Researcher: How does a small helical protein grip a surface that mixes hydrophobic strand side chains with exposed backbone groups? The target is the NADH-FMN oxidoreductase RutF from Actinomycetes, and the minibinder has 64 residues.

Target: MARVCTPVCVATTLDRGRPHGTTVSAFTSLSMSPPMVLMALDRGSDLLALIRRTGRLGLNILAGGQSDLALCFARKGADKFADAEWSAESGAARLAGAAAWVGCAVSDLIDGGDHVIVLGTVLRAEAADAAPLTYHARTFGTHCPNADCLNAACACSRGV

Starting binder: PTESEALAEIMYRFYGFREKDLIMPEERRWRILREVFGEEQAEKYSKLSPQLQLAIAALGLQRQ

The predicted pose of the binder on its target:
């Protein structure tokens, strides 16, 4: 099964001041006007259960150099935020240093079989001047700004 | 700089998303929905707006 090279993303919420988060399997936009997005969460996800109550979801696109955060949030367990620096924004936890933030109000939940598709109306979006952390074939990398860089082994050289 | 503009920038910079990616032949969209989600689920999605069906298909391709 081939996997595409994709940015590593952590979805979060805040439940009565307590942050919760997990890596997401997929994310895309639905609309630019109004700004709306979709993401997929496992049907058994603790985060999914929480957003049914909180109605708020934040997406953190991790930056190059944040692979430790990615590993932390991919693990199961209660202690994901012990070493994470974050702030409350849009009713969710915004991770410090992320390459992009998309804070959302949950608009709908759509059945997707073993996943649930979460529809969000964007409350706040911001991109930093940073390359994303990517994941492909069990290897972390970073986004190459030069679309014609075909020799990158998940690393990009300027103008090679 | 609106939230719409910020989202568009994020989608372009990190996902390579362009306006042309909002266009997909209906037959290809249907094939993707059936392949990723199965025939029963794809039938349920066929009642959604074409725009939402396209976004769900795009989401499904990322999970592959």
């Amino acid at each position: 099964m081939a996997r595409v090279c994709t940015p590593v993303c952590v979805a979060t919420t805040l439940d009565r001041g307590r942050p919760h988060g997990t890596t997401v399997s997929a994310f895309t936009s639905l609309s630019m006007s109004p700004p709306m997005v979709l993401m997929a969460l496992d049907r058994g996800s603790d985060l999914l259960a929480l957003i049914r109550r909180t109605g708020r979801l934040g997406l953190n696109i991790l930056a190059g150099g944040q692979s430790d955060l990615a590993l932390c949030f991919a693990r199961k367990g209660a202690d994901k935020f012990a070493d994470a620096e974050w702030s409350a924004e849009s009713g969710a936890a915004r991770l410090a240093g992320a390459a992009a933030w998309v804070g959302c109000a949950v608009s709908d939940l759509i059945d997707g079989g073993d996943h649930v598709i979460v529809l969000g109306t964007v409350l706040r979006a911001e991109a930093a001047d940073a390359a994303p952390l990517t994941y492909h074939a069990r290897t972390f990398g970073t986004h190459c700004p030069n679309a014609d860089c075909l020799n990158a082994a998940c690393a990009c050289s300027r103008g090679v | 700089p609106t939230e719409s503009e910020a989202l568009a920038e994020i989608m372009y910079r990190f996902y390579g998303f362009r306006e042309k990616d909002l266009i997909m032949p209906e037959e290809r969209r249907w094939r993707i929905l059936r392949e990723v989600f199965g025939e029963e689920q794809a039938e349920k999605y066929s009642k959604l707006s074409p725009q939402l069906q396209l976004a769900i298909a795009a989401l499904g391709l990322q999970r592959q």

Modeller: All structures and binding outcomes here are computational estimates, not measurements. Each design makes replacements in the baseline, the best binder so far, and is compared with it.

Researcher: Should I prioritize Ile56→Trp?

Modeller: No, predicted binding falls sharply. Ile56, on binder helix 4, rests against target Ile117. The tryptophan design has no reliable placement, suggesting that its large ring does not fit.

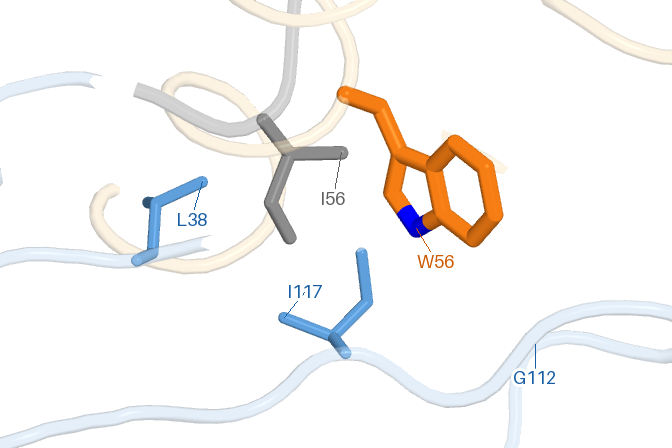
Ile56→Trp near target Leu38 and Ile117, with the old side chain gray, the new one orange and target residues blue. Only one of the repeated predictions is pictured each time, with dashes for its possible hydrogen bonds; the text goes by what most predictions agree on, which may be fewer bonds.

Researcher: Ala6→Gly/Phe37→Val/Lys44→Thr/Gln64→Asn: gain, loss, or wash?

Modeller: A large predicted loss. Binder Gly6 only grazes target Ala125, and Val37 loses the phenylalanine's contact with target Ile117. Glycine may also loosen helix 1, but no replacement is isolated.

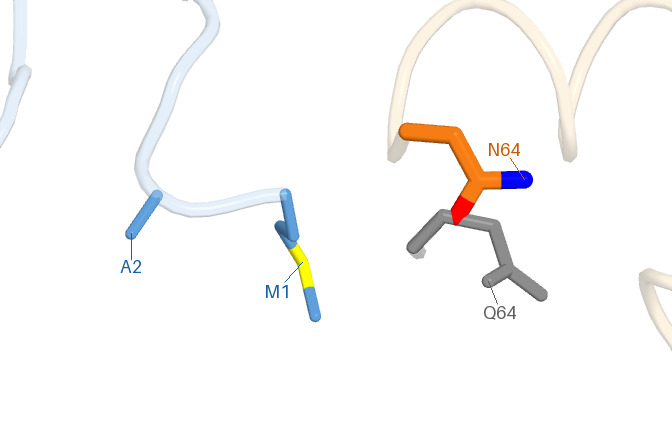
Gln64→Asn near target Met1 and Ala2.

Researcher: Does the binder attach better after Gln51→His/Gln62→Tyr?

Modeller: No, it is predicted to attach less well. On helix 4, His51 keeps the hydrogen bond to target Leu30's backbone, but Tyr62 loses the one to target Phe27's backbone, a plausible cost.

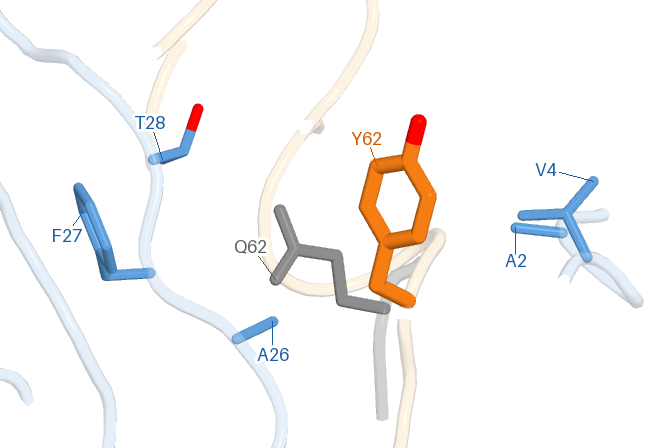
Gln62→Tyr near target Ala26 and Phe27.

Researcher: Is binding lower or higher after Phe37→Val/Leu59→Val?

Modeller: Lower, as modelled. Leu59 reaches from helix 4 across a hydrophobic patch, and the shorter valine loses target Ala26, Met39 and Ile117. Val37, on helix 2, also misses target Ile117.

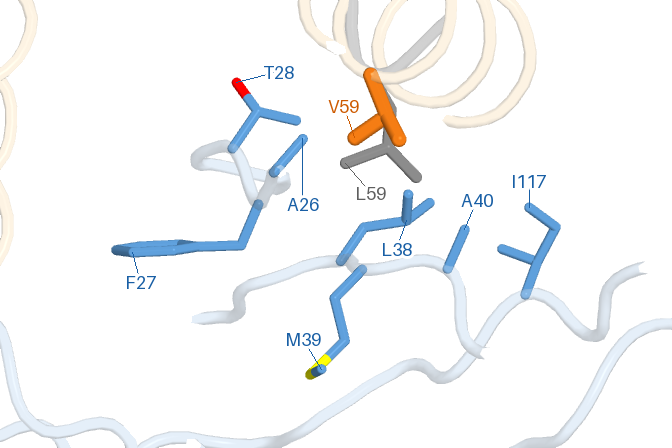
Leu59→Val near target Ala26, Met39 and Ile117.

Researcher: Should I prioritize Ser4→Tyr/Leu7→Met?

Modeller: No, expected binding falls. On helix 1, Tyr4 gives up serine's hydrogen bond to target Met32's backbone. Binder Met7 trades target Met32, Pro35 and Val37 for Val102, Val122 and Ala125. Either change could be responsible.

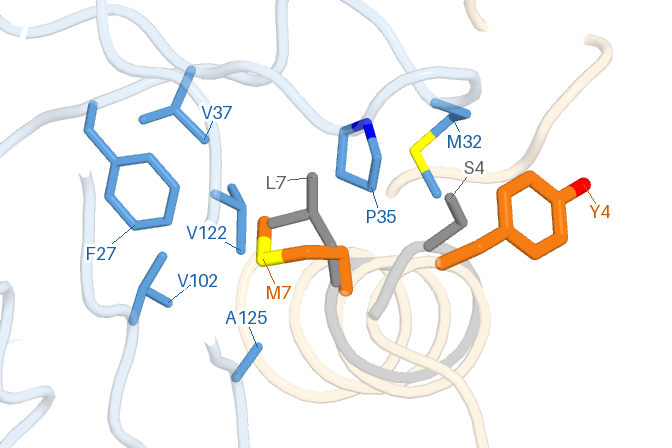
Ser4→Tyr/Leu7→Met near target Met32, Val37 and Val122.

Researcher: A quick check on Phe14→Glu/Phe37→Gln/Tyr45→Phe/Gln64→Ile: gain, loss, or wash?

Modeller: A heavy computed loss, with no dependable bound structure. Binder Phe14 normally nestles among target Ile61, Ala99, Ala100 and Pro132. Burying a charge there is probably costly, though the other replacements may contribute.

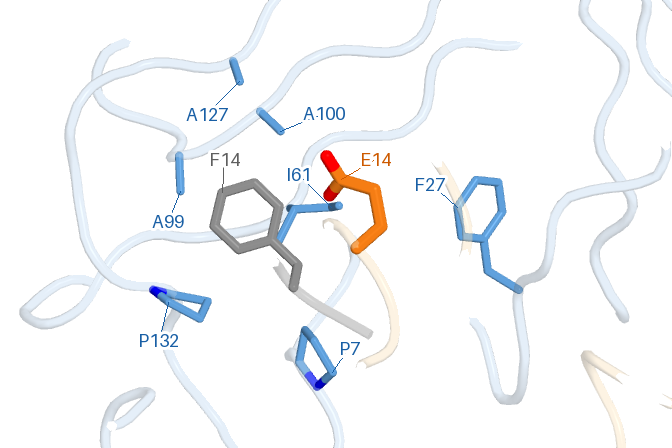
Phe14→Glu, overlaid on the baseline's pose, near target Ile61 and Pro132.

Researcher: Does Leu7→Arg/Tyr45→Met make the binder attach better?

Modeller: No, modelled attachment weakens. Binder Arg7 hydrogen-bonds to target Ser29 but leaves Met32 and Pro35, bringing charge beside target valines. On helix 3, Met45 loses tyrosine's bond to target Asp111's backbone.

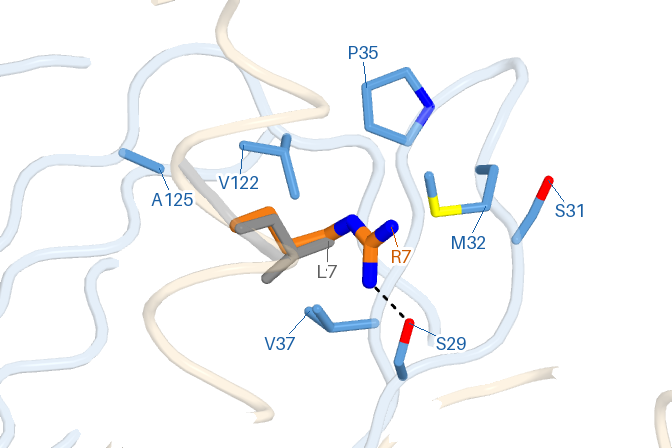
Leu7→Arg near target Ser29, Val37 and Val122.

Researcher: Is binding lower or higher with Ser4→Asn/Leu59→Val?

Modeller: Predicted to be lower. Binder Asn4 retains the bond to target Met32's backbone, while binder Val59 again covers less than leucine. Both designs with Val59 fall behind, suggesting that reach matters there.

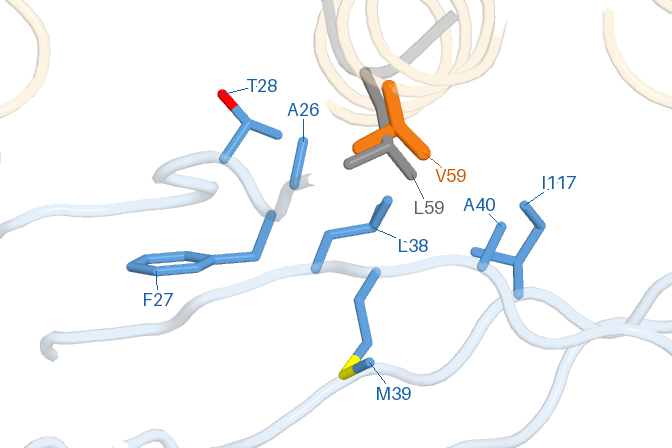
Leu59→Val near target Phe27, Thr28 and Leu38.

Researcher: Does Gln41→Arg/Leu59→Phe deserve priority?

Modeller: No, computed binding drops. On helix 3, Arg41 loses glutamine's bond to target Asp111's backbone and forms no salt bridge instead. Binder Phe59 gains target Ala40 but loses Phe27 and Ile117.

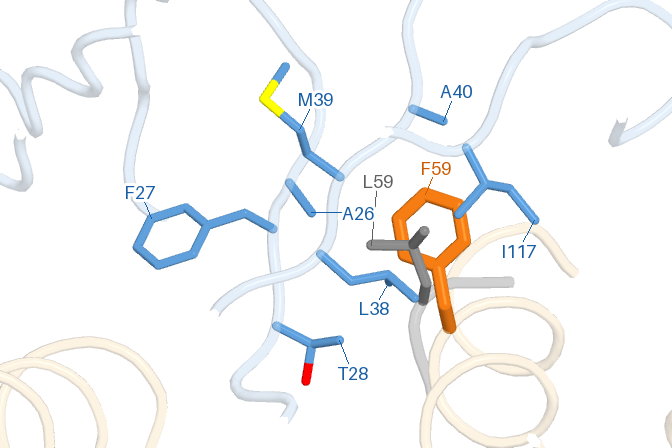
Leu59→Phe near target Phe27, Ala40 and Ile117.

Researcher: Lys44→Asn/Gln64→Glu: gain, loss, or wash?

Modeller: A predicted loss. Neither original residue holds the target steadily, and the binder's terminal Glu64 only brushes target Met1, Ala2 and Arg3. Elsewhere binder Tyr45 loses its hydrogen bond, but the local contacts offer no explanation.

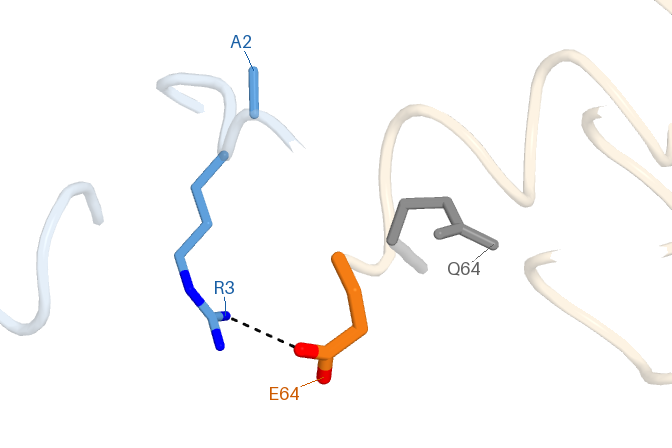
Gln64→Glu near target Ala2 and Arg3.

Researcher: Is attachment better after Ser4→Ile/Leu7→Ile/Met11→Tyr/Ala55→Lys?

Modeller: No, it is predicted to be far worse, with no trustworthy placement. In the baseline, Met11 lies along target Phe27, Thr28 and Ser29, while binder Ala55 meets target Leu30 and Leu38. Added bulk or charge could disrupt either spot.

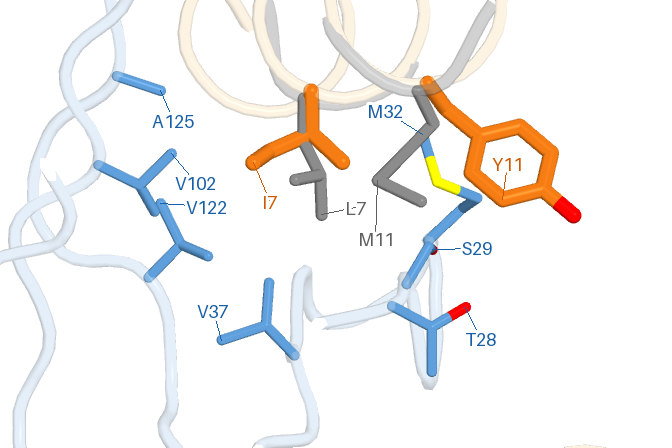
Leu7→Ile/Met11→Tyr near target Thr28, Met32 and Val37.

Researcher: Is binding lower or higher after Leu59→Tyr?

Modeller: Neither; predicted binding is essentially the same, so the baseline stays. Tyrosine keeps most of leucine's contacts, losing target Ile117 but hydrogen-bonding to target Ala40's backbone. A ring apparently fits, though losses elsewhere, including binder Tyr45's bond, may offset any benefit.

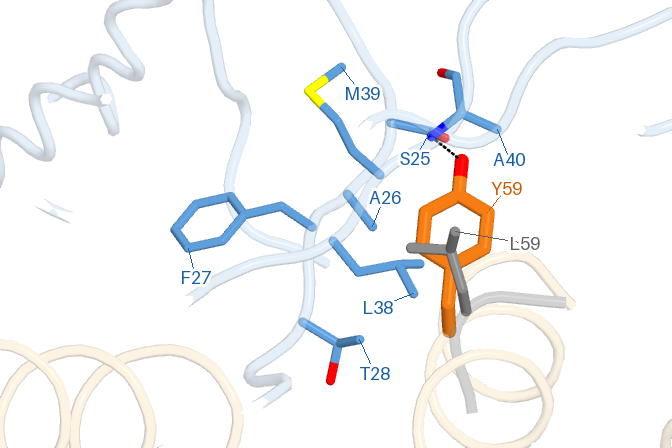
Leu59→Tyr near target Leu38 and Ala40.

Researcher: Should I prioritize Leu7→Tyr/Ile56→Phe/Leu59→Tyr/Arg63→Leu?

Modeller: No, expected binding falls steeply, and no credible complex emerges. Binder Tyr59 is tolerated alone, so suspicion falls on the rings at binder positions 7 and 56, or on removing Arg63's salt bridge to target Asp114.

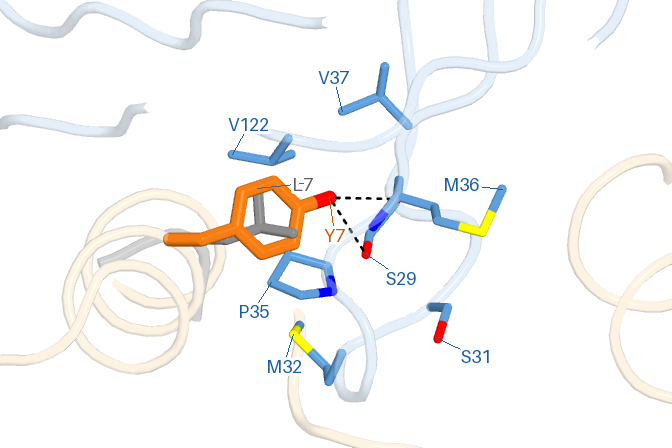
Leu7→Tyr near target Met32, Pro35 and Val37.

Researcher: Ala58→Arg: gain, loss, or wash?

Modeller: A predicted gain, and this becomes the baseline. Alanine on helix 4 scarcely reaches target Thr28. Arginine hydrogen-bonds to it and to target Ser29's backbone, so its length and donor groups seem to suit this polar strand.

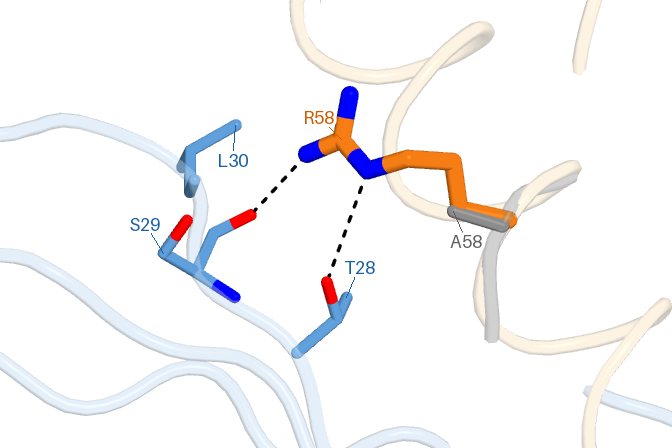
Ala58→Arg near target Thr28 and Ser29.

Researcher: Does the binder attach better after Tyr15→Phe/Tyr45→Phe/Arg58→His/Arg63→Met?

Modeller: Yes, modelled attachment improves, and all four carry forward. On helix 1, Phe15 adds target Cys9 to its contacts. Binder Phe45 exchanges a hydrogen bond for contact with target Ile117, and binder Met63 gives up the salt bridge while lying against target Ala40 and His115. Binder His58 loses arginine's hydrogen bonds. Better nonpolar packing may outweigh these polar losses, but no single replacement can take credit.

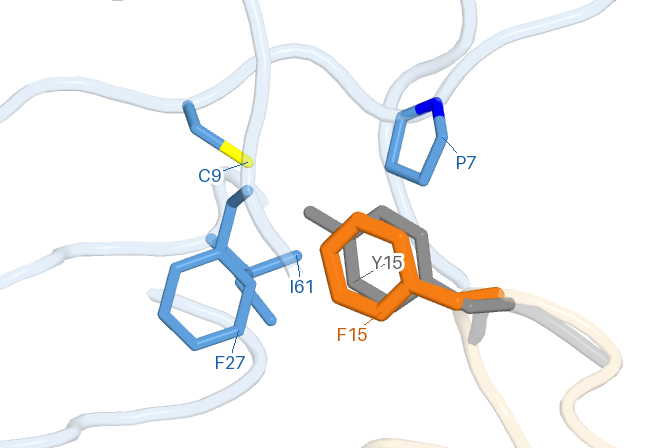
Tyr15→Phe near target Pro7, Cys9, Phe27 and Ile61.

Researcher: Is binding lower or higher after Leu54→Ser/His58→Arg?

Modeller: Higher, as computed, and both join the baseline. Binder Arg58 restores the bonds to target Thr28 and Ser29, while neither residue at binder position 54 makes steady contact. Arginine's earlier gain on its own makes it the likelier cause.

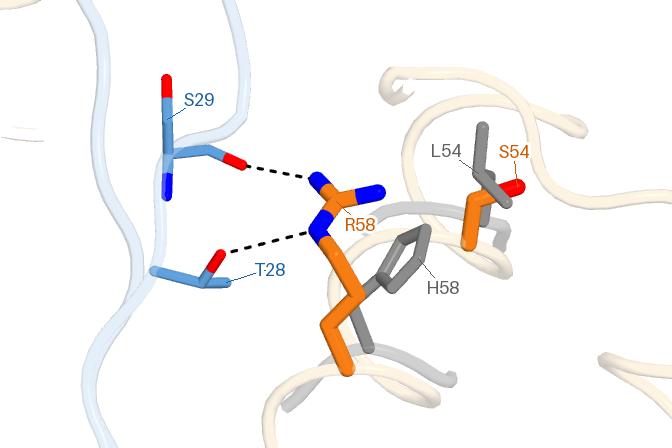
Leu54→Ser/His58→Arg near target Thr28 and Ser29.

Researcher: Should Leu22→Phe/Leu59→Phe be a priority?

Modeller: No, predicted binding falls. In a binder loop, Phe22 settles against target Ser29 through Met32, a stretch leucine hardly reaches. Binder Phe59 gains target Ala40 but loses Thr28 and Ile117, and it lacks the hydroxyl that may compensate in tyrosine. Either replacement could be at fault.

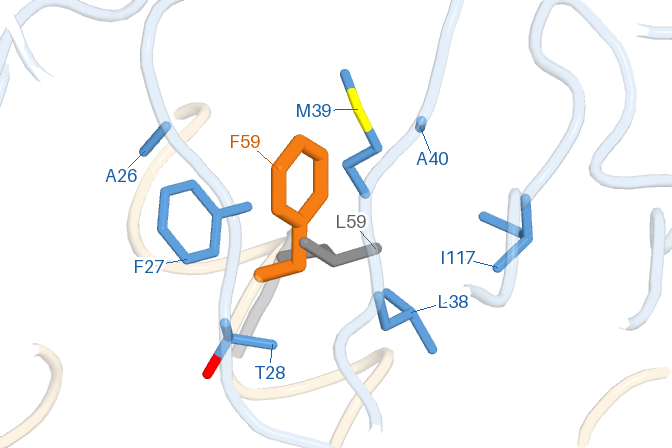
Leu59→Phe near target Thr28, Ala40 and Ile117.

Researcher: Glu35→Trp: gain, loss, or wash?

Modeller: A predicted wash, leaving the baseline unchanged. Neither side chain at this helix 2 position engages the target steadily.

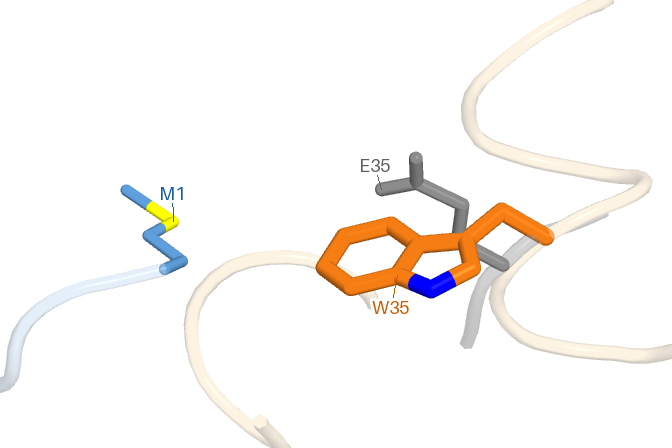
Glu35→Trp with target Met1.

Researcher: Which design is best overall?

Modeller: The one carrying Tyr15→Phe/Tyr45→Phe/Leu54→Ser/Ala58→Arg/Arg63→Met. It is predicted to bind far better than the start, with a confidently modelled interface.

Its sequence: PTESEALAEIMYRFFGFREKDLIMPEERRWRILREVFGEEQAEKFSKLSPQLQSAIARLGLQMQ

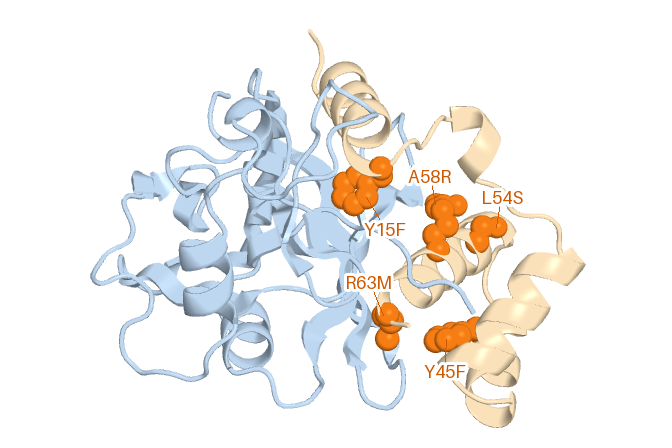
The final complex, with the target pale blue, the binder pale orange and side chains that differ from the start as orange spheres.

Researcher: What does this target want from a binder?

Modeller: The predictions favor a fitted hydrophobic face on binder helices 1 and 4: aliphatic Leu7, Ile10, Leu52 and Ile56, flexible Met11, small Ala55, aromatic Phe14 and Phe15, and leucine or tyrosine at 59. Nonpolar Phe45 and Met63 extend that face, though they and Phe15 are supported only as a group.

Around it, they favor hydrogen bonds to the target's backbone, most clearly from binder Arg58, and probably from Ser4, Gln41 and Gln62. They disfavor tryptophan at binder position 56. Combined replacements also suggest avoiding charge at 7, 14 or 55, and shrinking 37 or 59 to valine.